Mutating a helical minibinder against a DUF2624 protein

The starting design is an 87-residue minibinder whose two main helices lie against a DUF2624 domain-containing protein from Beduini massiliensis; the target sequence may be one domain of that protein. All structures and binding outcomes here come from a predictive model, and none has been measured.

Target: MNLKENYLHIQSLTLSKLKRICQDYQCRINDYDLNIILQIIKNNVYALVTAHYHPVLYNEIEKETNISVCHQFKPIIQDSILLF

Starting design: SKNLTPKEREDLKEELVADIKLAEELKKKIKALKKEYAAIKAEKPGSKASKADKKFLMFKVGGYIDFAIALRKEVLEEIAEIKALLA

Here is the predicted structure of the unmutated complex.
Amino acid sequence: MNLKENYLHIQSLTLSKLKRICQDYQCRINDYDLNIILQIIKNNVYALVTAHYHPVLYNEIEKETNISVCHQFKPIIQDSILLF
Amino acid sequence: SKNLTPKEREDLKEELVADIKLAEELKKKIKALKKEYAAIKAEKPGSKASKADKKFLMFKVGGYIDFAIALRKEVLEEIAEIKALLA
Repeated sequence: MNLKENYLHIQSLTLSKLKRICQDYQCRINDYDLNIILQIIKNNVYALVTAHYHPVLYNEIEKETNISVCHQFKPIIQDSILLF
Repeated sequence: SKNLTPKEREDLKEELVADIKLAEELKKKIKALKKEYAAIKAEKPGSKASKADKKFLMFKVGGYIDFAIALRKEVLEEIAEIKALLA
């Protein structure tokens, strides 16, 4: 895996792109919460690229939003859809 | 003595500038994260809940340190490769 390519890809990720992915996963997450998730992902790319650290993302999302939002977004993280 | 088109040469120069900036940013981040890690490690938990919080924070920050070091190593290797191609 090229860490630089994935890092830069995530840093360029937009709310619009994330909304499209959520639609495909049938997530019902409002724009406010989705922007929080986007910032959490950009601040914790290491946890996205290394499955062992996925619990860091789950913890941050749940704390900054709620358990329902975290549950809905979890498959997007687990399926590695945001990565090359 | 490389057979680079003008476009390829300009793209490599742009990537080199970006990589140098990224490597420097990562160096600063690693230094800050190591300070944070040491501060967390030095804290004495006052309860079972604060002990669990400490353990989780060390896990989080330690993972970020490892990633940042690996990323910077990759970026530094690319810098050397680009410089060789542009020489």

The binder's second helix makes most of the contacts. At one end of the site, its F56 rests on target V56 and N59, and its F59 on target H52, Y53 and V56. Binder K60 lies against target V56, forms a salt bridge with target E60 and has a backbone hydrogen bond to target Y46. In the middle, binder Y64 meets target Y46, and binder F67 meets target Y7, Y46 and V49. Toward the other end, binder L71, E74 and E78 face the target's N-terminal region, where E78 forms a salt bridge with target K4, as do E15 and D19 from the first helix. Each round mutates the best design so far and is compared with it.

1. Q: Binder E78, on the second helix, lies against target K4 and pairs with its charge. What follows from E to K at position 78? A: Computed binding goes up, and the mutation is carried forward. The new lysine only grazes target K4. The contacts do not explain the gain, though with binder E15 and D19 nearby, this salt bridge may simply be dispensable.

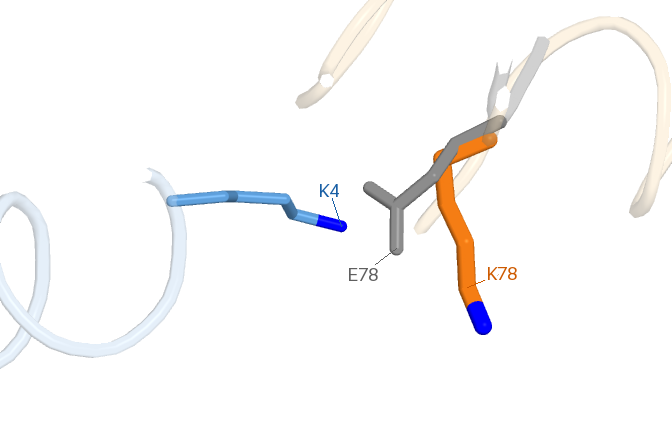
E to K at position 78 beside target K4, with the old side chain gray, the new one orange and target residues blue. The close-ups each come from a single predicted structure, whose polar contacts are dashed; the description keeps to bonds found in a majority of the models.

2. Q: Binder E15 reaches target K4 from the first helix to form a salt bridge. How does E to I at position 15 fare? A: Predicted affinity is much lower, so E15 stays. Isoleucine hardly reaches target K4 and cannot balance its charge. Acids around the same lysine seem to differ in importance.

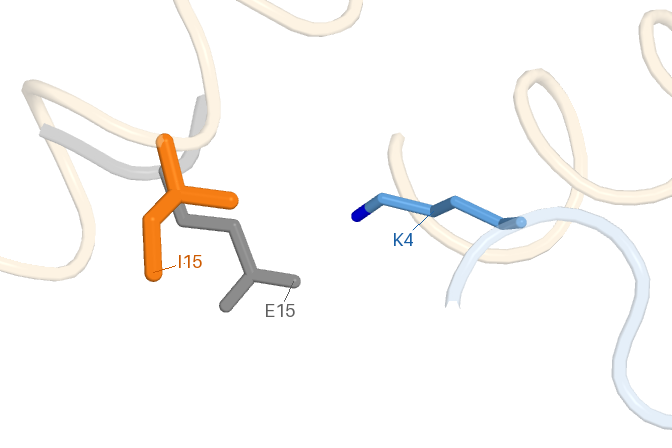
E to I at position 15, shown with target K4.

3. Q: Binder E15 pairs with target K4, while binder E74 lies against target N2 and L3 and hydrogen bonds to the backbone of L3 and K4. What about E to D at position 15 together with E to F at position 74? A: The pair is predicted to destabilize the complex severely and is dropped. The model cannot place the binder with confidence. Aspartate has less reach and phenylalanine cannot accept those hydrogen bonds, so either could be responsible.

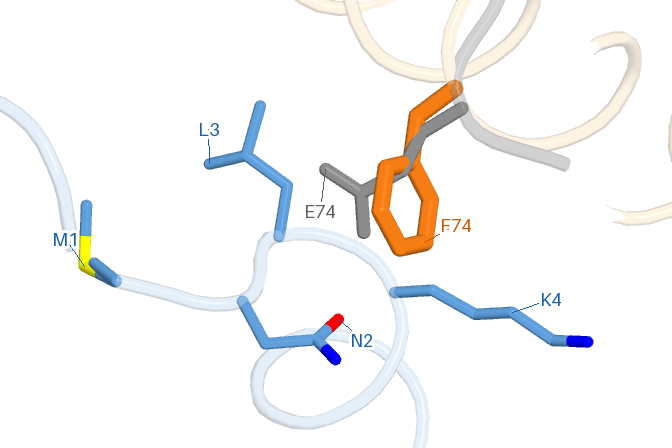
E to F at position 74, shown with target M1, N2, L3 and K4.

4. Q: In the best design so far, binder Y64 rests on target Y46 and binder V75 on target K4. What comes of Y to E at position 64 with V to Y at position 75? A: Computed binding goes down sharply, and neither is kept. Both new residues touch the same partners, and binder F67 gains contact with target L3. Putting a charge in place of a ring beside target Y46 may be costly, but so may the extra bulk at 75.

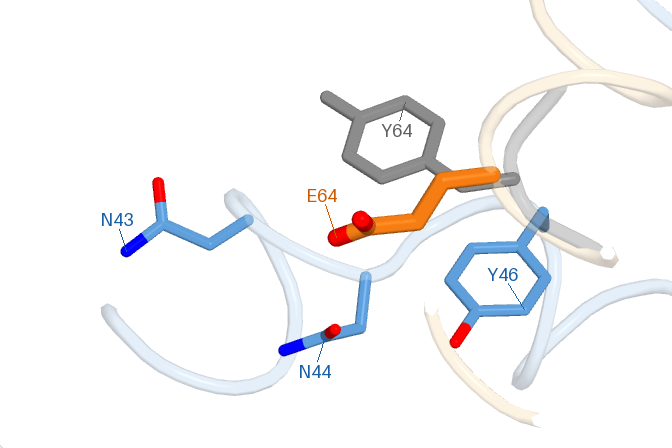
Y to E at position 64, shown with target N43, N44 and Y46.

5. Q: Binder E74 touches target N2 and L3 and bonds to the backbone of L3 and K4. What does E to W at position 74 do on its own? A: It is predicted to be highly damaging and is discarded. No reliable binding arrangement emerges. Backbone NH groups at the start of a helix lack partners within that helix, and a carboxylate suits them well. Tryptophan probably leaves them unsatisfied while adding bulk.

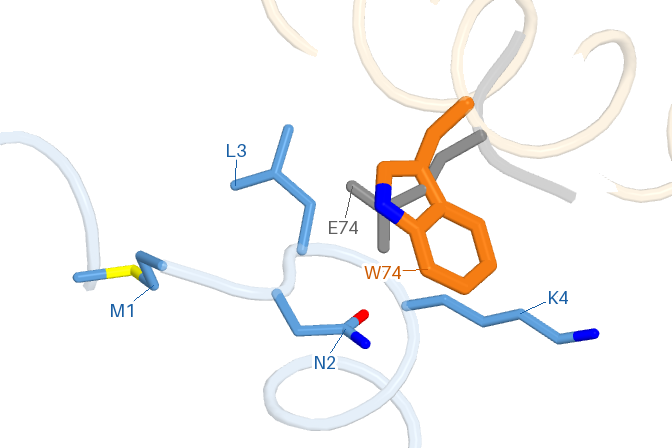
E to W at position 74, shown with target M1, N2, L3 and K4.

6. Q: Binder A70 only brushes target L3, and binder E74 bonds to the target backbone nearby. Where do A to L at position 70 and E to S at position 74 lead? A: Together they are predicted to weaken binding, and both are set aside. Leucine still only brushes target L3, although binder F67 now rests on it. Serine makes faint contact with target N2 and K4, without the backbone bonds. It is plausibly too short, though its effect cannot be separated from the leucine's.

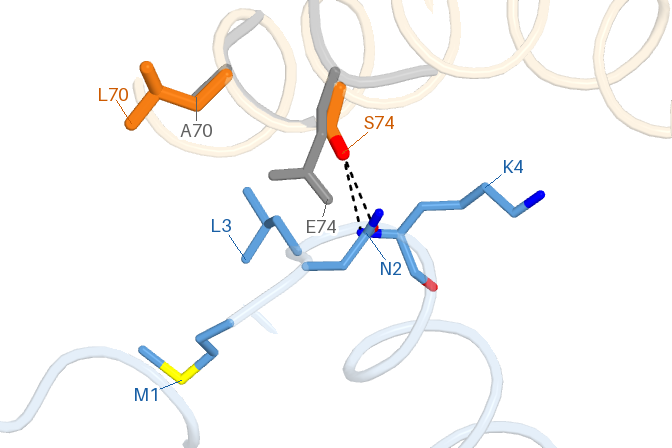
E to S at position 74 and A to L at position 70, shown with target M1, N2, L3 and K4.

7. Q: Binder L71 sits against target L3, K4 and Y7. What happens with its isomer, L to I at position 71? A: Predicted affinity is far lower, so leucine remains. The model finds no convincing placement for the binder. Isoleucine is similarly hydrophobic but branches closer to the backbone, which suggests that shape matters here.

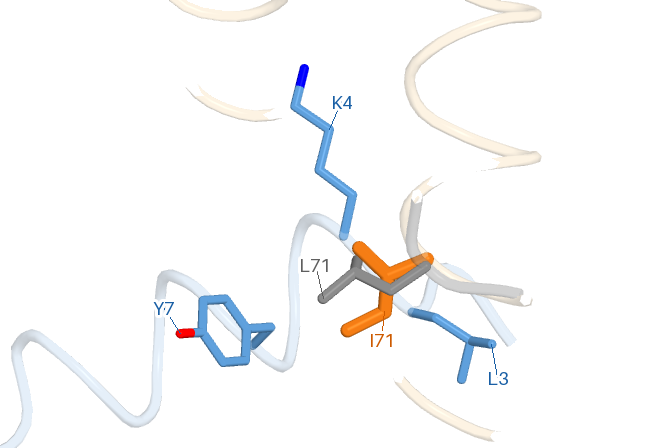
L to I at position 71, shown with target L3, K4 and Y7.

8. Q: Binder Y64 lies against target Y46. How does Y to Q at position 64 compare? A: The mutation is predicted to weaken binding and is not retained. Glutamine still touches target Y46, as glutamate does in round 4. A flexible polar chain probably covers that aromatic side chain less well than a flat ring.

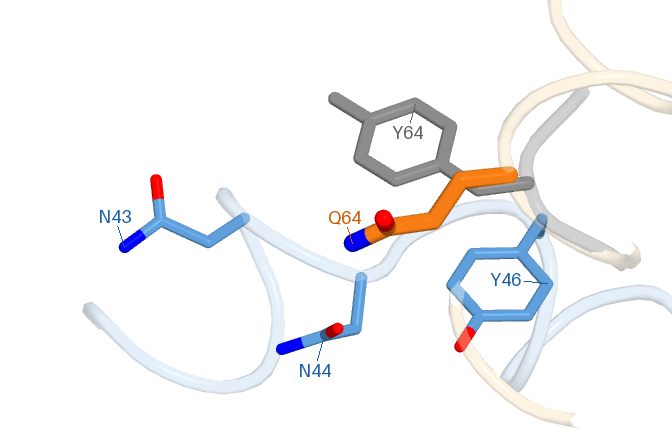
Y to Q at position 64, shown with target N43, N44 and Y46.

9. Q: Binder E15 pairs with the side chain of target K4, and binder E74 with the backbone of target L3 and K4. What results from E to D at position 15 plus E to K at position 74? A: Computed binding goes down steeply, and both glutamates stay. Neither replacement keeps a consistent contact with the target. Lysine cannot accept hydrogen bonds from backbone NH groups, and aspartate may fall short of target K4; the blame could lie with either or both.

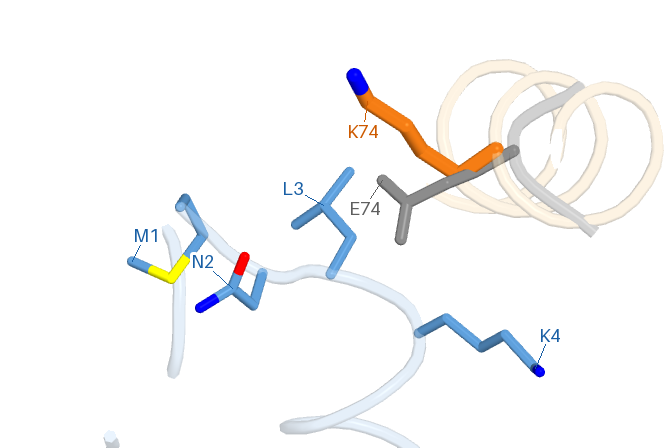
E to K at position 74, shown with target M1, N2, L3 and K4.

10. Q: Binder D19, on the first helix, forms a salt bridge with target K4. What is the effect of D to E at position 19, which adds one methylene group? A: It is predicted to destabilize the complex greatly, so D19 stays. E19 keeps the salt bridge, but binder E15 loses its own. Binder F67 leaves target Y7 and V45 for L3, and binder D66 gains a hydrogen bond to target Y53. The longer acid seems to shift the whole fit.

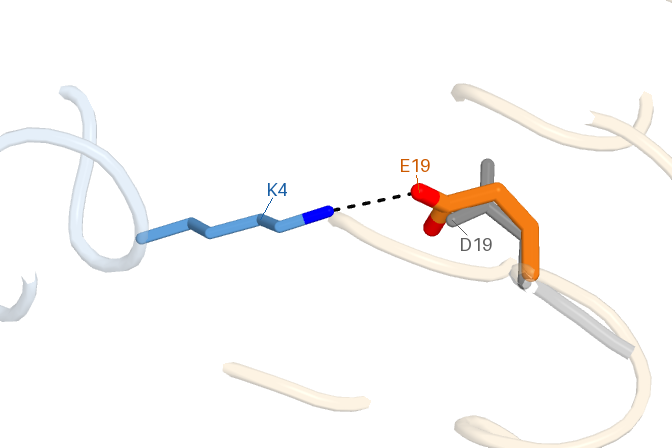
D to E at position 19 beside target K4, with the old binder laid onto the new pose.

11. Q: Binder F56, on the second helix, covers target V56 and N59. What does F to H at position 56 bring? A: Predicted affinity is lower, and phenylalanine is kept. Histidine loses target V56 and only skims N59. A smaller, more polar ring is probably a poorer partner for the valine.

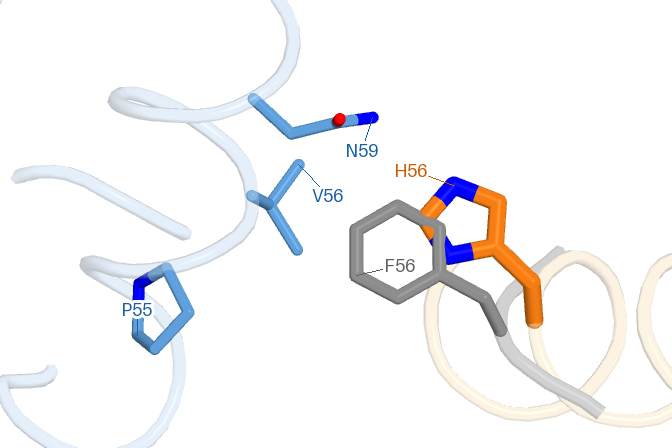
F to H at position 56, shown with target P55, V56 and N59.

12. Q: In the best design so far, binder F67 lies among target Y7, V45, Y46 and V49. What follows from F to W at position 67? A: This is predicted to be advantageous, and W67 is carried forward. Tryptophan touches target Y7, V45 and Y46 but not V49. It finds no new partner, so the likely benefit is a broader ring covering the same hydrophobic patch more fully.

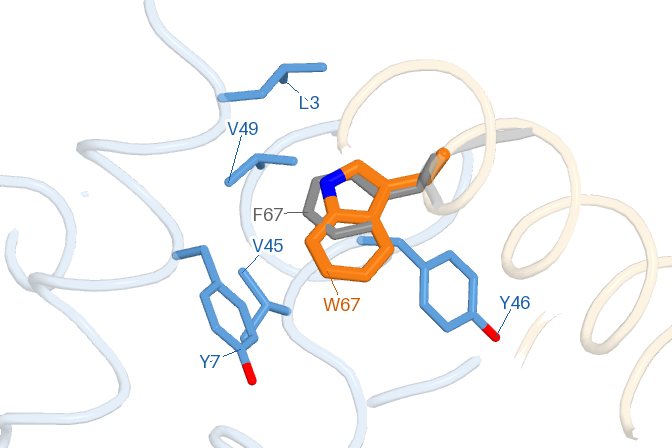
F to W at position 67, shown with target L3, Y7, V45, Y46 and V49.

13. Q: Binder K29, on the first helix, has no lasting contact with the target. What comes of K to G at position 29? A: Computed binding goes down by a wide margin, and K29 remains. The binder's placement becomes uncertain. No lost contact accounts for this, but glycine favors helices poorly and may loosen the fold that presents the interface.

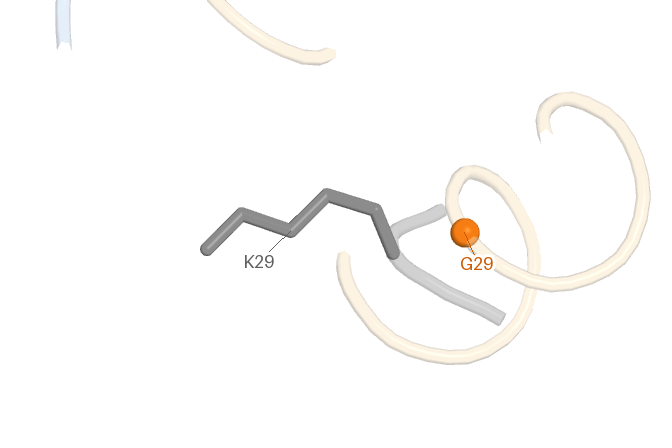
K to G at position 29, with no target residue close enough to draw.

14. Q: Binder F56 rests on target V56 and N59, while binder A68 has no regular target partner. How do F to Y at position 56 and A to F at position 68 fare together? A: The combination is predicted to weaken binding and is not adopted. Y56 keeps the old contacts and hydrogen bonds to target N59 and E60, and F68 reaches target Y7. Binder Y64 bonds to the backbone of target N43, and binder W67 adds target L3 and V49. These gains do not explain the loss. One possibility is that the new hydrogen bonds fail to repay the water they displace.

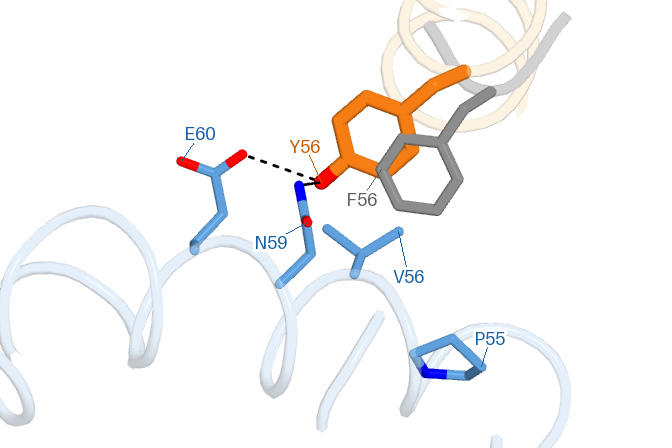
F to Y at position 56, shown with target P55, V56, N59 and E60.

15. Q: Binder A84, near the end of the second helix, makes no persistent target contact. What does A to E at position 84 do? A: It is predicted to be tolerated, leaving computed binding about the same, and the best design so far keeps alanine. Glutamate also stays clear of the target, and probably sits comfortably in an exposed stretch of helix.

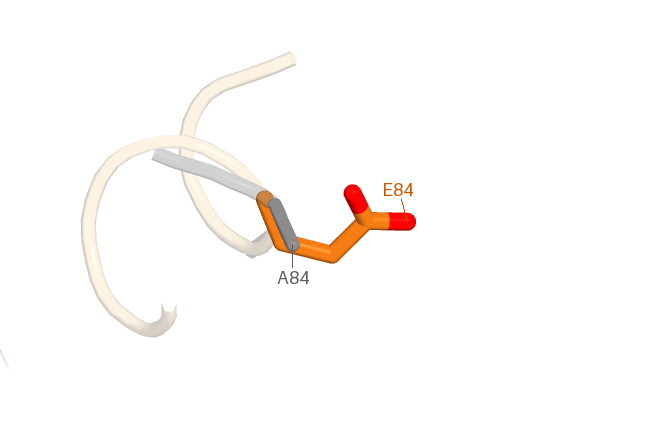
A to E at position 84, with no target residue close enough to draw.

16. Q: Binder Y64 touches target Y46, and binder A68 has no regular partner. What about Y to H at position 64 with A to F at position 68? A: The pair is predicted to strengthen binding, and both are carried forward. H64 keeps a ring against target Y46, F68 meets target Y7, and binder W67 extends to target L3 and V49. The aromatic cluster may fit more snugly. Neither mutation earns the credit alone, since F68 is also present in round 14, where predicted affinity is lower.

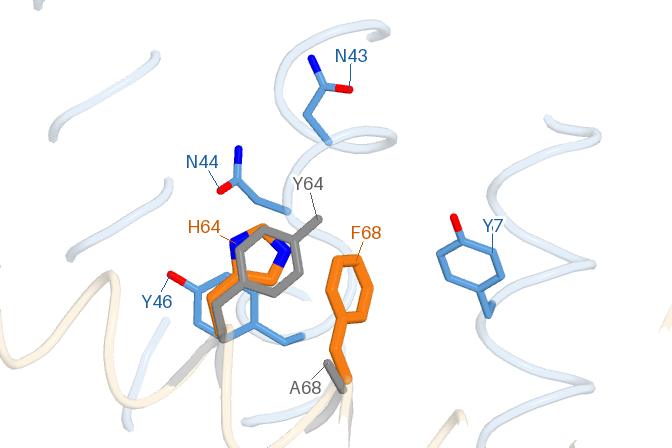
Y to H at position 64 and A to F at position 68, shown with target Y7, N43, N44 and Y46.

17. Q: Binder L71 nestles against target L3, K4 and Y7. What results from L to D at position 71? A: The mutation is predicted to be severely damaging, and L71 stays. The model settles on no trustworthy arrangement. Although target K4 is close, a short acid likely suits the hydrophobic surface of L3 and Y7 poorly. With round 7, this suggests that both shape and nonpolar character count.

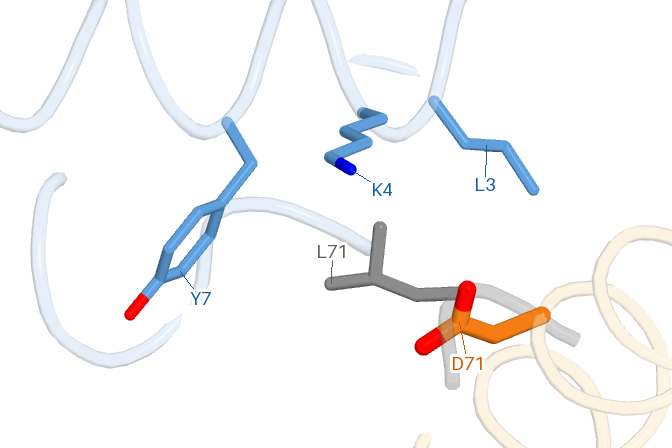
L to D at position 71, shown with target L3, K4 and Y7.

The best design overall comes from round 16 and carries Y to H at position 64, F to W at position 67, A to F at position 68 and E to K at position 78. Its predicted affinity is far higher than that of the starting design, and its interface is modelled with confidence.

Final design: SKNLTPKEREDLKEELVADIKLAEELKKKIKALKKEYAAIKAEKPGSKASKADKKFLMFKVGGHIDWFIALRKEVLEKIAEIKALLA

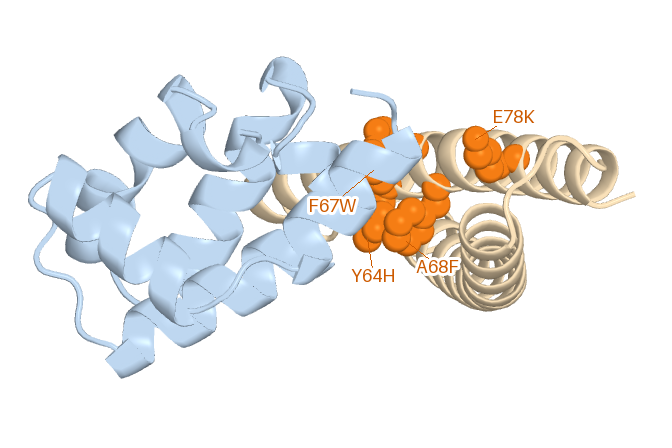
The whole final complex, with the target pale blue, the binder pale orange and the side chains that differ from the start as orange spheres.

So what does this target want from a binder? The predictions favor a hydrophobic, ring-rich center on the second helix. Tryptophan at binder position 67 spans target L3, Y7, V45, Y46 and V49, with leucine at 71 against target L3, K4 and Y7. Histidine at 64 and phenylalanine at 68 are favored as a pair, meeting target Y46 and Y7. Phenylalanine at 56 is the preferred cover for target V56. Binder F59 and K60 also hold that end of the site, but are untested, as is binder L22, which joins the cluster on target Y7.

Around target K4, the predictions favor well-placed acids: glutamate at binder position 15 and aspartate at 19 for its side chain, and glutamate at 74 for the backbone of L3 and K4. At 78, lysine is favored over another acid. They argue against replacing E74, putting a flexible polar chain at 64, burying a charge at 71 or placing glycine at 29 in the first helix. Even conservative swaps at 19 and 71 carry a large predicted cost, and extra contacts alone do not ensure higher computed binding.